Designing a minibinder against photosystem reaction center subunit H

The target is photosystem reaction center subunit H from Bradyrhizobium, possibly a single domain of it: MPSVKGRASKILNEYGAAQFELIGKAVVLTDGKAGTVENVWLDEMHGLRISIKGHDGRWPVSTIKLVEP

The starting minibinder is: SESLDTKLWRLFLKTLRQLNKVFSKKKNKKLPKPKRGEKISKLIKRLDIILDLMDKVENGEDEDEIEKEFNELDKEVEKDEEEIEEEEEEEN

This is the structural model for those sequences.
Amino acid sequence: MPSVKGRASKILNEYGAAQFELIGKAVVLTDGKAGTVENVWLDEMHGLRISIKGHDGRWPVSTIKLVEP
Amino acid sequence: SESLDTKLWRLFLKTLRQLNKVFSKKKNKKLPKPKRGEKISKLIKRLDIILDLMDKVENGEDEDEIEKEFNELDKEVEKDEEEIEEEEEEEN
């Protein structure tokens, strides 16, 4: 049974990963769109989401893939 | 009335949103505002304190003392919210 601390710790870890590993990186969305991660957003109902420069919308972190050279 | 768990969860999310706003802002080059790094460090420490309070509730520690600490943090979070709002107005 997840505790409130466990939920908070998980979100904090996911936020750190997104902020320090994804911001400024080129990614591809599941629908084939590509772009640079611009911002991280926290949605109480939906969790951690990211925005892509030049595209409207916010996407769950689980739906993006980094473009590696 | 709300449980301490719910109050702490909401405070945690609010504090994390404040941290994200600090990360999202361009570096302020004007004189004498608190450094971005100092704000980030403060907010990260506050998140750790909130996590510790959550742990204390889970461990069954004295809720009156925990709520007292929560109230102090809540005041600090509100003060920081006002400061962030002022900085946003100055940038526009």
């Amino acid at each position: 049974m997840p505790s409130v601390k466990g939920r908070a710790s998980k979100i904090l870890n996911e936020y750190g990963a997104a902020q320090f590993e994804l911001i400024g990186k080129a990614v591809v969305l599941t629908d084939g769109k590509a772009g640079t991660v611009e911002n991280v957003w926290l949605d109480e109902m939906h969790g951690l989401r990211i925005s892509i420069k030049g595209h409207d919308g916010r996407w769950p972190v689980s739906t993006i893939k980094l473009v590696e050279p | 009335s709300e449980s301490l768990d719910t109050k702490l969860w909401r405070l945690f999310l609010k504090t994390l949103r404040q941290l994200n706003k600090v990360f999202s802002k361009k570096k302020n080059k004007k004189l004498p505002k608190p450094k971005r790094g100092e704000k980030i460090s403060k907010l990260i420490k506050r998140l750790d304190i909130i996590l510790d309070l959550m742990d204390k509730v889970e461990n069954g520690e004295d809720e009156d003392e925990i709520e007292k600490e929560f109230n102090e943090l809540d005041k600090e979070v509100e003060k920081d919210e006002e400061e962030i709002e002022e900085e946003e107005e100055e940038e526009n």

All structures and effects on binding here are computed predictions, presumably reasonable guesses, and none has been measured.

Is a candidate with arginine in place of the binder's Lys27 worth synthesizing for tighter binding? Likely yes, as it is predicted to bind better. Neither side chain makes steady contact with the target from this spot in the first helix, so the contacts leave the gain unexplained. This candidate becomes the parent, the design on which further mutations are made.

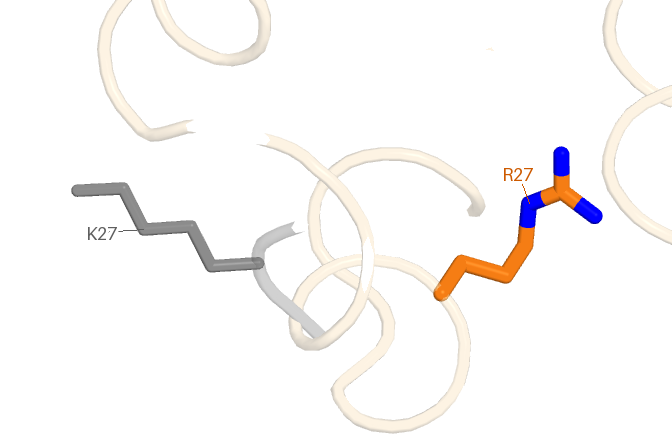
Arginine in place of Lys27, with the old binder overlaid on the new pose, the old side chain gray and the new one orange; target residues, blue in these close-ups, are too distant to appear. Only one of the repeated predictions is pictured each time, with dashes for its possible hydrogen bonds; only those that persist from model to model count as bonds in the text.

Is binding impaired by phenylalanine in place of the binder's Leu19? Yes, severely, by prediction. Leucine only grazes the target's Tyr15, yet with phenylalanine the binder has no reliable modelled position. A rigid ring may be hard to fit beside Tyr15. Leu19 stays.

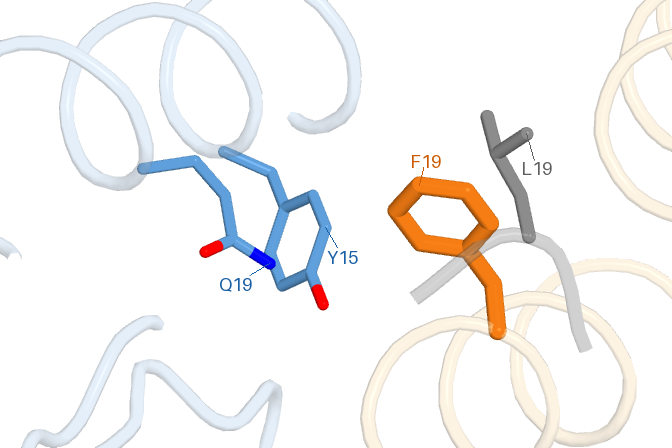
Phenylalanine in place of Leu19, with the target's Tyr15 and Gln19.

What is the verdict on methionine in place of the binder's Asn20? Beneficial, in the prediction. Asparagine hydrogen-bonds to the target's Tyr15, Gln19 and Val40 backbone. Methionine gives up those bonds and lies against Tyr15, Trp41 and Leu42, a largely nonpolar patch that plausibly favors a flexible, greasy side chain.

Nearby, the binder's Leu19 settles against Tyr15 and its Ser24 against Trp41, while its Leu13, Leu16 and Phe23 lose contact with Glu44, Leu42 and Tyr15, respectively. Met20 joins the parent.

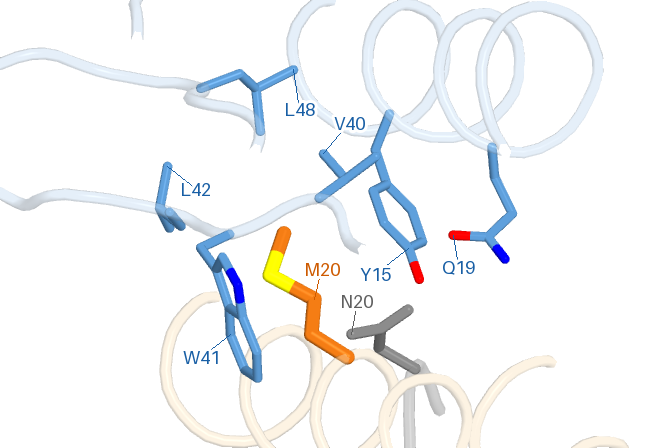
Methionine in place of Asn20, with the target's Tyr15, Gln19, Val40, Trp41, Leu42 and Leu48.

Would tryptophan in place of the binder's Phe12 be worth making? No, it is expected to bind far worse. Phenylalanine rests on Ala8 in a target helix, whereas the tryptophan candidate yields no trustworthy complex. The larger ring probably lacks room so near the helix surface. Phe12 remains.

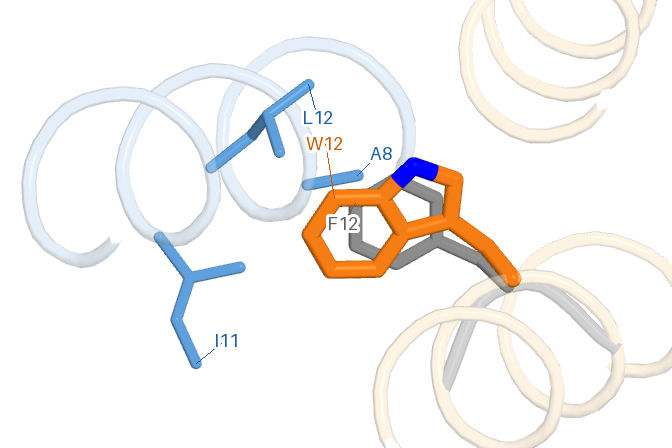
Tryptophan in place of Phe12, overlaid on the parent's pose, with the target's Ala8, Ile11 and Leu12.

Does lysine in place of the binder's Arg17 impair binding? No, predicted binding is preserved. Arginine brushes the target's Leu42, Asp43 and Glu44, while lysine forms a salt bridge with Glu44 in a loop. The charges match, but water may compete for such a pairing and leave little net gain. The parent keeps Arg17.

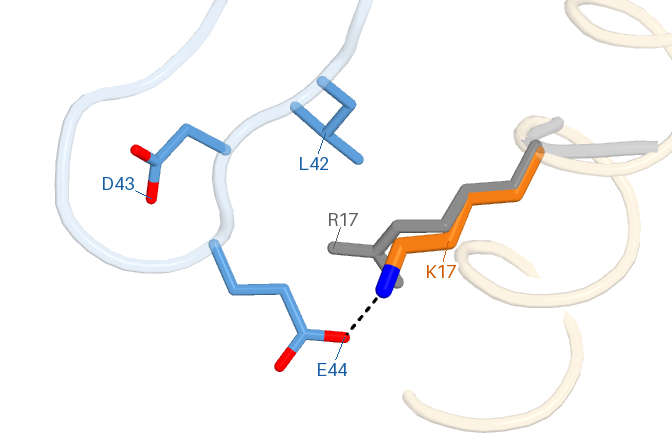
Lysine in place of Arg17, with the target's Leu42, Asp43 and Glu44.

What is the verdict on aspartate in place of the binder's Leu19, leucine in place of Met54 and glycine in place of Glu58? Strongly detrimental, as computed. In the parent, Leu19 touches the target's Tyr15, while in the second helix Met54 covers Val4, Lys5 and Ala8, and Glu58 skims Ser3 and Lys5. The candidate has no dependable placement. A charge at a nonpolar contact, a branched replacement for methionine or a helix-loosening glycine could each be responsible. None is kept.

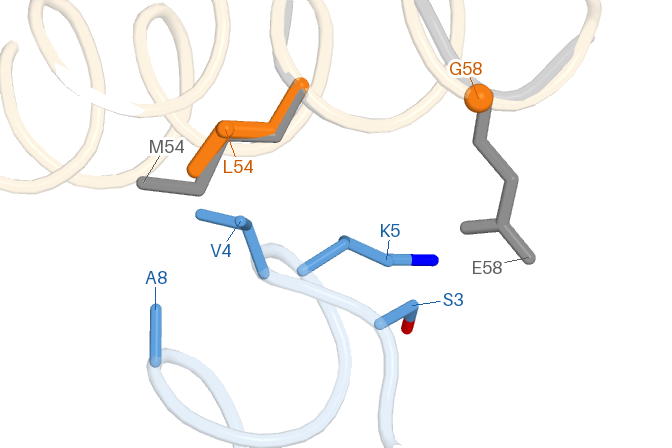
Leucine in place of Met54 and glycine in place of Glu58, overlaid on the parent's pose, with the target's Ser3, Val4, Lys5 and Ala8.

Is it worth synthesizing a binder with valine in place of Arg17, phenylalanine in place of Leu19 and alanine in place of Phe23? No, it probably binds much worse. The original residues lie near the target's Leu42, Tyr15 and Gln19, respectively, and without them no convincing complex emerges. Phe19 was damaging alone on an earlier parent and may suffice to explain this, so the other mutations cannot be judged. The parent stands.

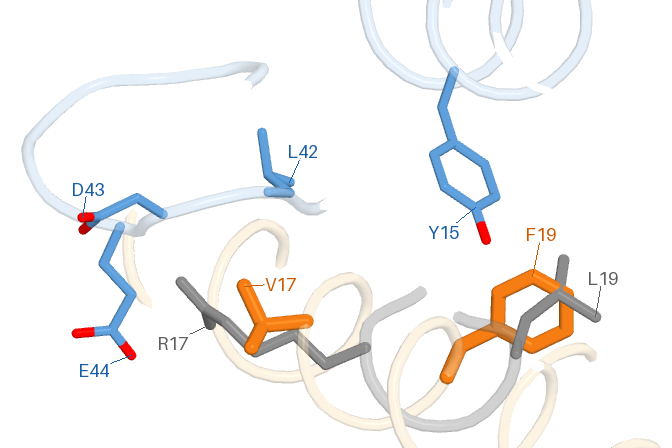
Valine in place of Arg17 and phenylalanine in place of Leu19, with the target's Tyr15, Leu42, Asp43 and Glu44.

Is binding impaired by arginine in place of the binder's Phe23? Not at all; it is predicted to be enhanced. Phenylalanine leans on the target's Gln19. Arginine keeps that contact, lies along Tyr15 and hydrogen-bonds to it. A long chain with a polar tip seems suited to these helix residues, which offer both surface and hydrogen-bonding groups. Arg23 is carried forward.

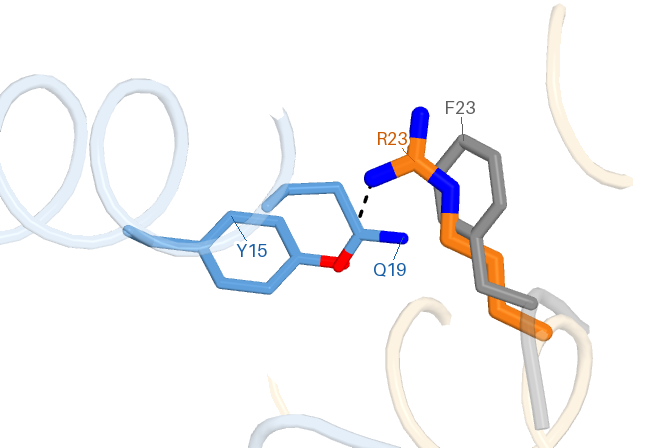
Arginine in place of Phe23, with the target's Tyr15 and Gln19.

What is the verdict on lysine in place of the binder's Arg17, phenylalanine in place of Ser24 and glutamate in place of Asp55? Very detrimental, by prediction. The parent's Arg17 touches the target's Leu42, Ser24 touches Trp41, and Asp55 forms a salt bridge with Lys5. The candidate cannot be placed with confidence. Lys17 was harmless earlier, which casts suspicion on the other mutations or on the combination. The parent is unchanged.

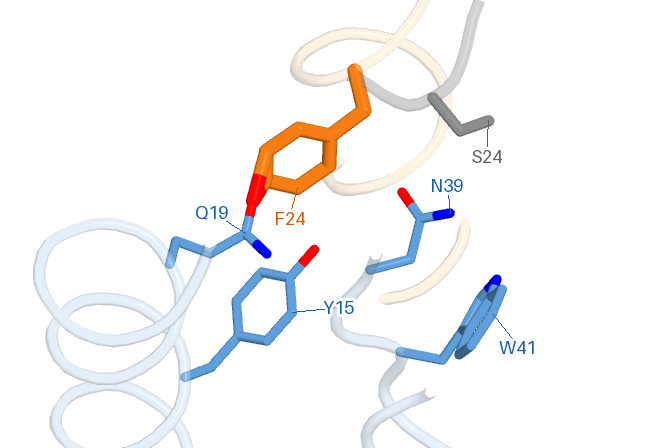
Phenylalanine in place of Ser24, with the target's Tyr15, Gln19, Asn39 and Trp41.

Does glutamate in place of the binder's Asp55, by itself, merit synthesis? Probably not; predicted binding looks unchanged. Both acids rest against the target's Lys5 and form a salt bridge with it. The flexible lysine can presumably meet either length of side chain. Asp55 stays.

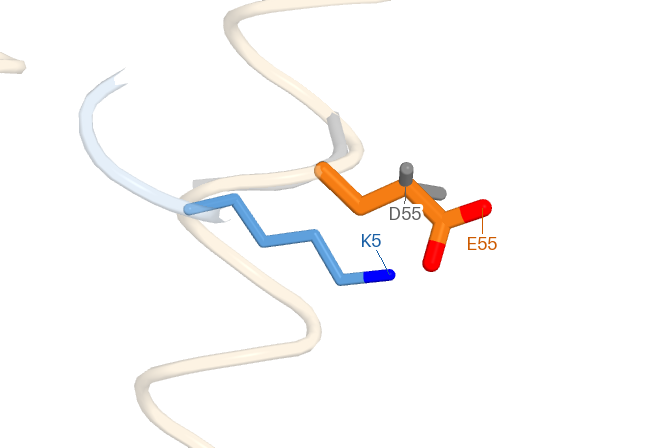
Glutamate in place of Asp55, with the target's Lys5.

Is binding impaired by phenylalanine in place of the binder's Ser24 alone? Yes, the predicted loss is large. Serine sits against Trp41 on a target strand, and with the ring there no credible pose is found. This parent seems unable to accommodate it, which could also account for the result with Lys17 and Glu55. Ser24 is retained.

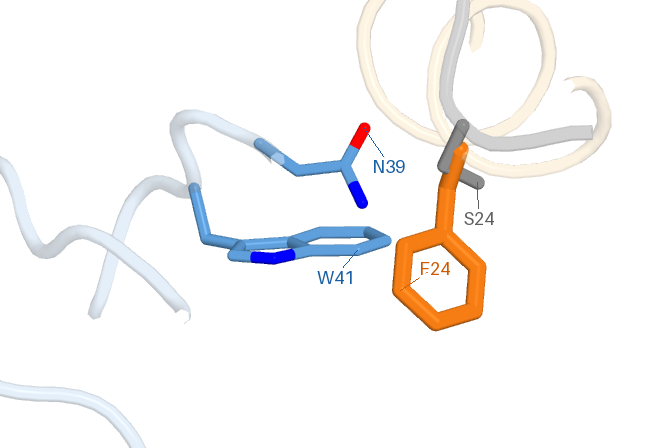
Phenylalanine in place of Ser24, overlaid on the parent's pose, with the target's Asn39 and Trp41.

And the verdict on methionine in place of the binder's Ser24? Heavily detrimental, as modelled. Methionine keeps serine's contact with the target's Trp41 and also reaches Asn39, so lost contacts do not explain the drop. Touching more of the target need not make a better design, and the parent keeps serine.

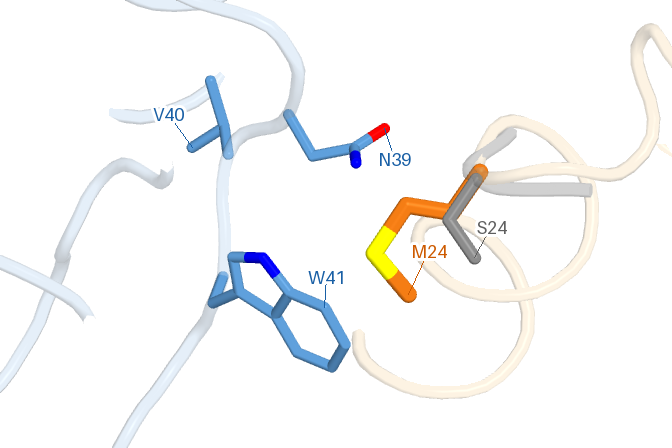
Methionine in place of Ser24, with the target's Asn39, Val40 and Trp41.

Is a binder with tyrosine in place of Lys26, phenylalanine in place of Leu51 and isoleucine in place of Asp55 worth making? No, it is expected to bind worse. Position 26 stays clear of the target. Phe51 extends leucine's contact with the target's Ala8 to Lys5 and Ser9, while Ile55 touches Lys5 but cannot form the salt bridge.

Elsewhere, the binder's Phe12 gains the target's Ile11 and Leu12, and Leu16 gains Ile11, but Trp9 loses Ile11 and Glu58 loses a hydrogen bond to Ser3. The lost polar pairings may outweigh the added packing, though no mutation is isolated. All are dropped.

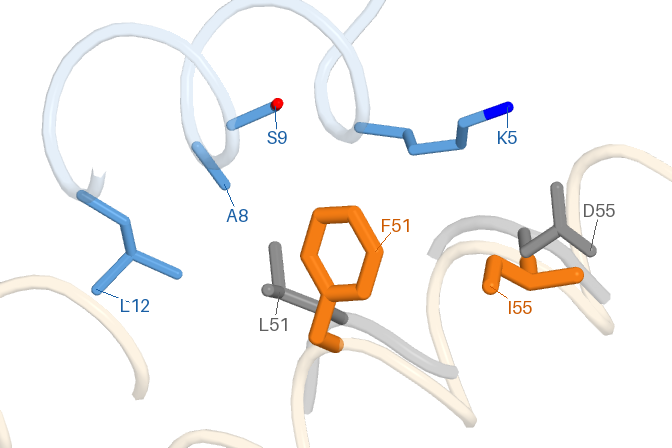
Phenylalanine in place of Leu51 and isoleucine in place of Asp55, with the target's Lys5, Ala8, Ser9 and Leu12.

Is binding impaired by glutamine in place of the binder's Arg17, proline in place of Met20 and lysine in place of Glu38? Yes, greatly, according to the prediction. Gln17 still touches the target's Leu42 and hydrogen-bonds to its backbone, and the binder's position 38 makes no steady contact either way. Pro20 keeps Trp41 but loses methionine's reach to Tyr15, Val40 and Leu42, while the binder's Arg23 lets go of Tyr15. Proline, short and disruptive to helices, is the likeliest cause, though it is not tested alone. The parent stands.

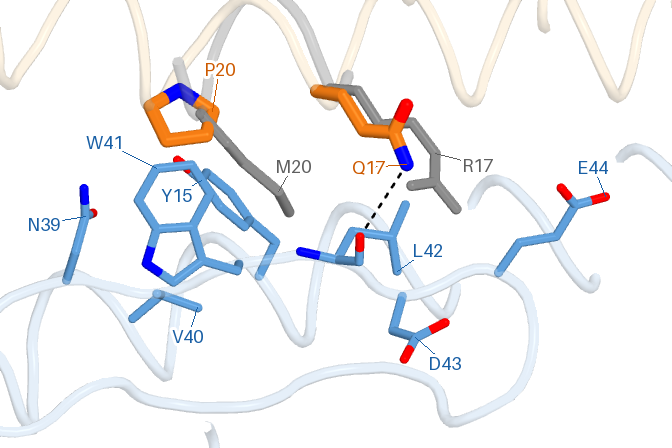
Proline in place of Met20 and glutamine in place of Arg17, with the target's Tyr15 and Asn39 through Glu44.

What is the verdict on phenylalanine in place of the binder's Trp9? Neutral, as computed. Both rings cover the target's Val4, Arg7, Ala8 and Ile11, so the smaller one appears sufficient for this helix face. The binder's Phe12 gains the target's Leu12, while Arg23 lies less closely along Tyr15. The parent keeps Trp9.

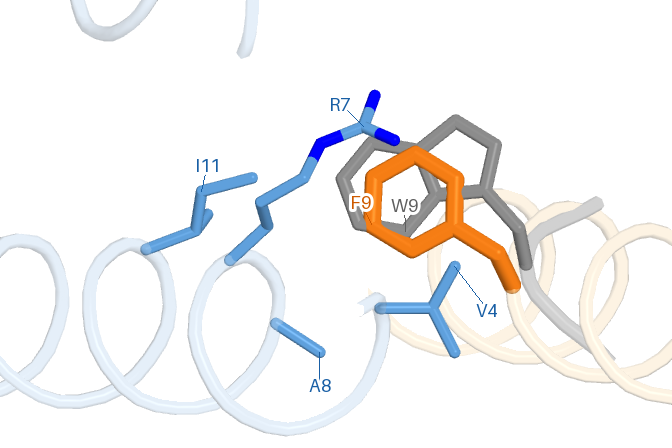
Phenylalanine in place of Trp9, with the target's Val4, Arg7, Ala8 and Ile11.

Is it worth synthesizing a binder that combines phenylalanine in place of Trp9, lysine in place of Arg17 and phenylalanine in place of Ser24? Likely yes, since predicted binding improves. Phe9 preserves tryptophan's contacts, and Lys17 keeps the target's Leu42 while adding a salt bridge to Glu44. Where serine touched only Trp41, Phe24 spreads across the target's Glu38, Asn39 and Trp41. The binder's Met20 gains a backbone hydrogen bond with Asn39, its Arg27 reaches the target's Ile23, and its Phe12 meets Leu12.

Separately, Phe9 and Lys17 looked neutral and Phe24 very harmful, so the gain belongs to the combination. Perhaps the smaller ring at position 9 lets the helix settle in a way that accommodates Phe24. All three enter the parent.

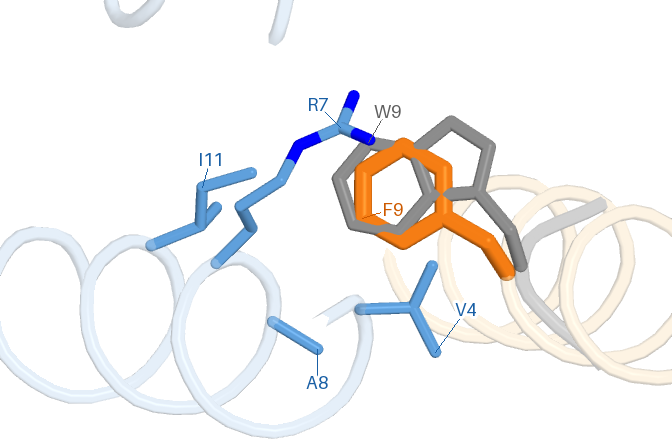
Phenylalanine in place of Trp9, with the target's Val4, Arg7, Ala8 and Ile11.

Does lysine in place of the binder's Ser41 impair binding? No, it is predicted to be preserved. Neither residue has steady contact with the target from this part of the second helix, which probably explains the indifference. Ser41 stays.

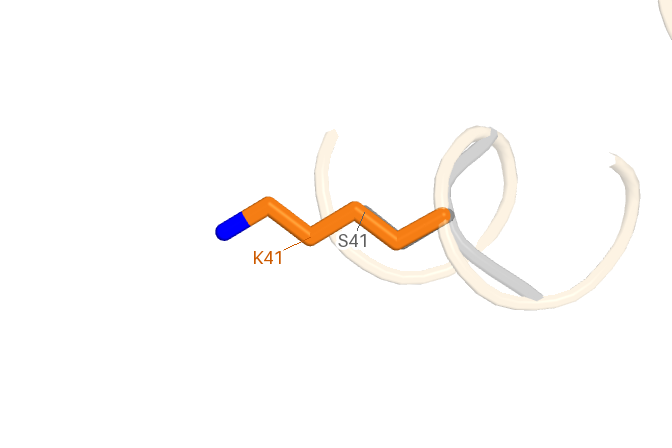
Lysine in place of Ser41, with no target residue near enough to be drawn.

What is the verdict on tyrosine in place of the binder's Phe12? Sharply detrimental, in the prediction. Phenylalanine nestles against the target's Ala8 and Leu12, but adding a hydroxyl leaves no reliable complex. Like tryptophan, tyrosine is larger and carries a polar group, suggesting a snug, nonpolar site. Phe12 is kept.

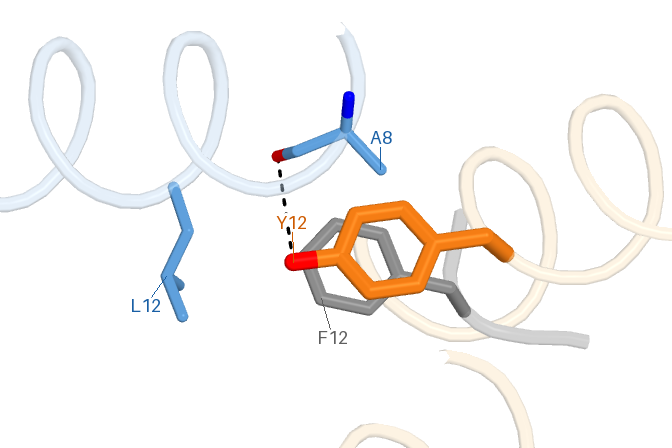
Tyrosine in place of Phe12, with the target's Ala8 and Leu12.

Would glycine in place of the binder's Arg23 be worth making? No, it is expected to bind far worse. Arginine's hydrogen bond to the target's Tyr15 and its contact with Gln19 both vanish. The binder's Phe24 trades the target's Glu38 for Tyr15 and Gln19, and Met20 loses Val40 and its bond to Asn39. Removing the side chain, and perhaps loosening the helix, seems to unsettle the whole neighborhood. Arg23 remains.

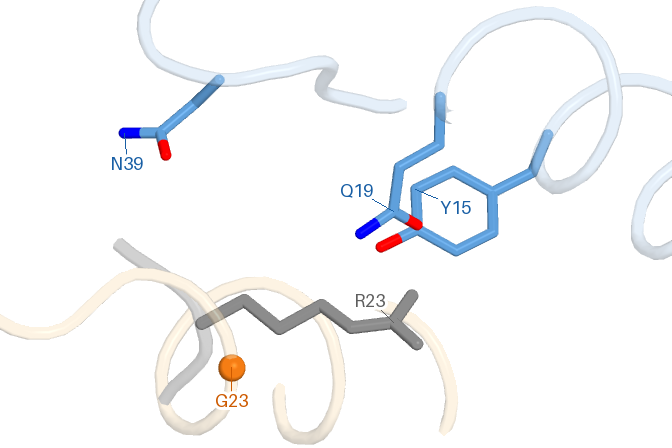
Glycine in place of Arg23, with the target's Tyr15, Gln19 and Asn39.

The best design overall carries Phe9, Lys17, Met20, Arg23, Phe24 and Arg27. It has a confidently modelled interface and is predicted to bind far better than the starting design: SESLDTKLFRLFLKTLKQLMKVRFKKRNKKLPKPKRGEKISKLIKRLDIILDLMDKVENGEDEDEIEKEFNELDKEVEKDEEEIEEEEEEEN

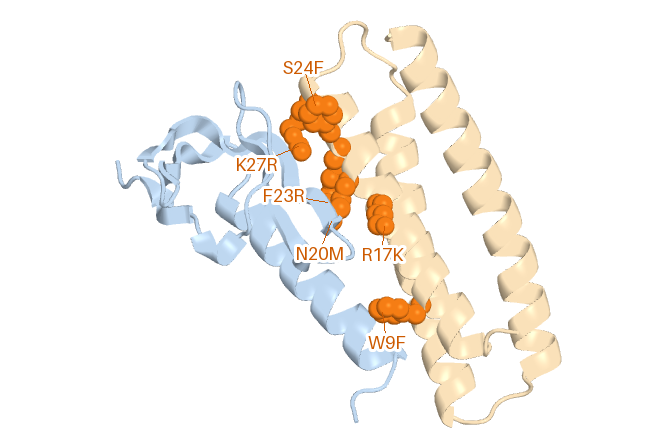
The final complex, with the target pale blue, the binder pale orange and the side chains that differ from the start as orange spheres.

What does this target want from a binder? Along the target's helical surface from Val4 to Leu12, the predictions favor nonpolar side chains: an aromatic ring at binder position 9 and phenylalanine at 12, supported by Leu51 and Met54. An acid at 55, either aspartate or glutamate, pairs with the target's Lys5.

Around the target's Tyr15 and the strand bearing Trp41, they favor leucine at binder position 19, methionine at 20 and a long hydrogen-bonding arginine at 23. Lys17 complements the target's Glu44, and in the final model Arg27 hydrogen-bonds to Asn39 and the Glu38 backbone. Phe24 covers the strand, but is favored only in the company of both Phe9 and Lys17.

The predictions argue against tyrosine or tryptophan at binder position 12, phenylalanine at 19, glycine at 23 and a bulky residue introduced alone at 24. Aspartate at 19, proline at 20 and removal of the acid at 55 also look risky, although each is tested only alongside other mutations.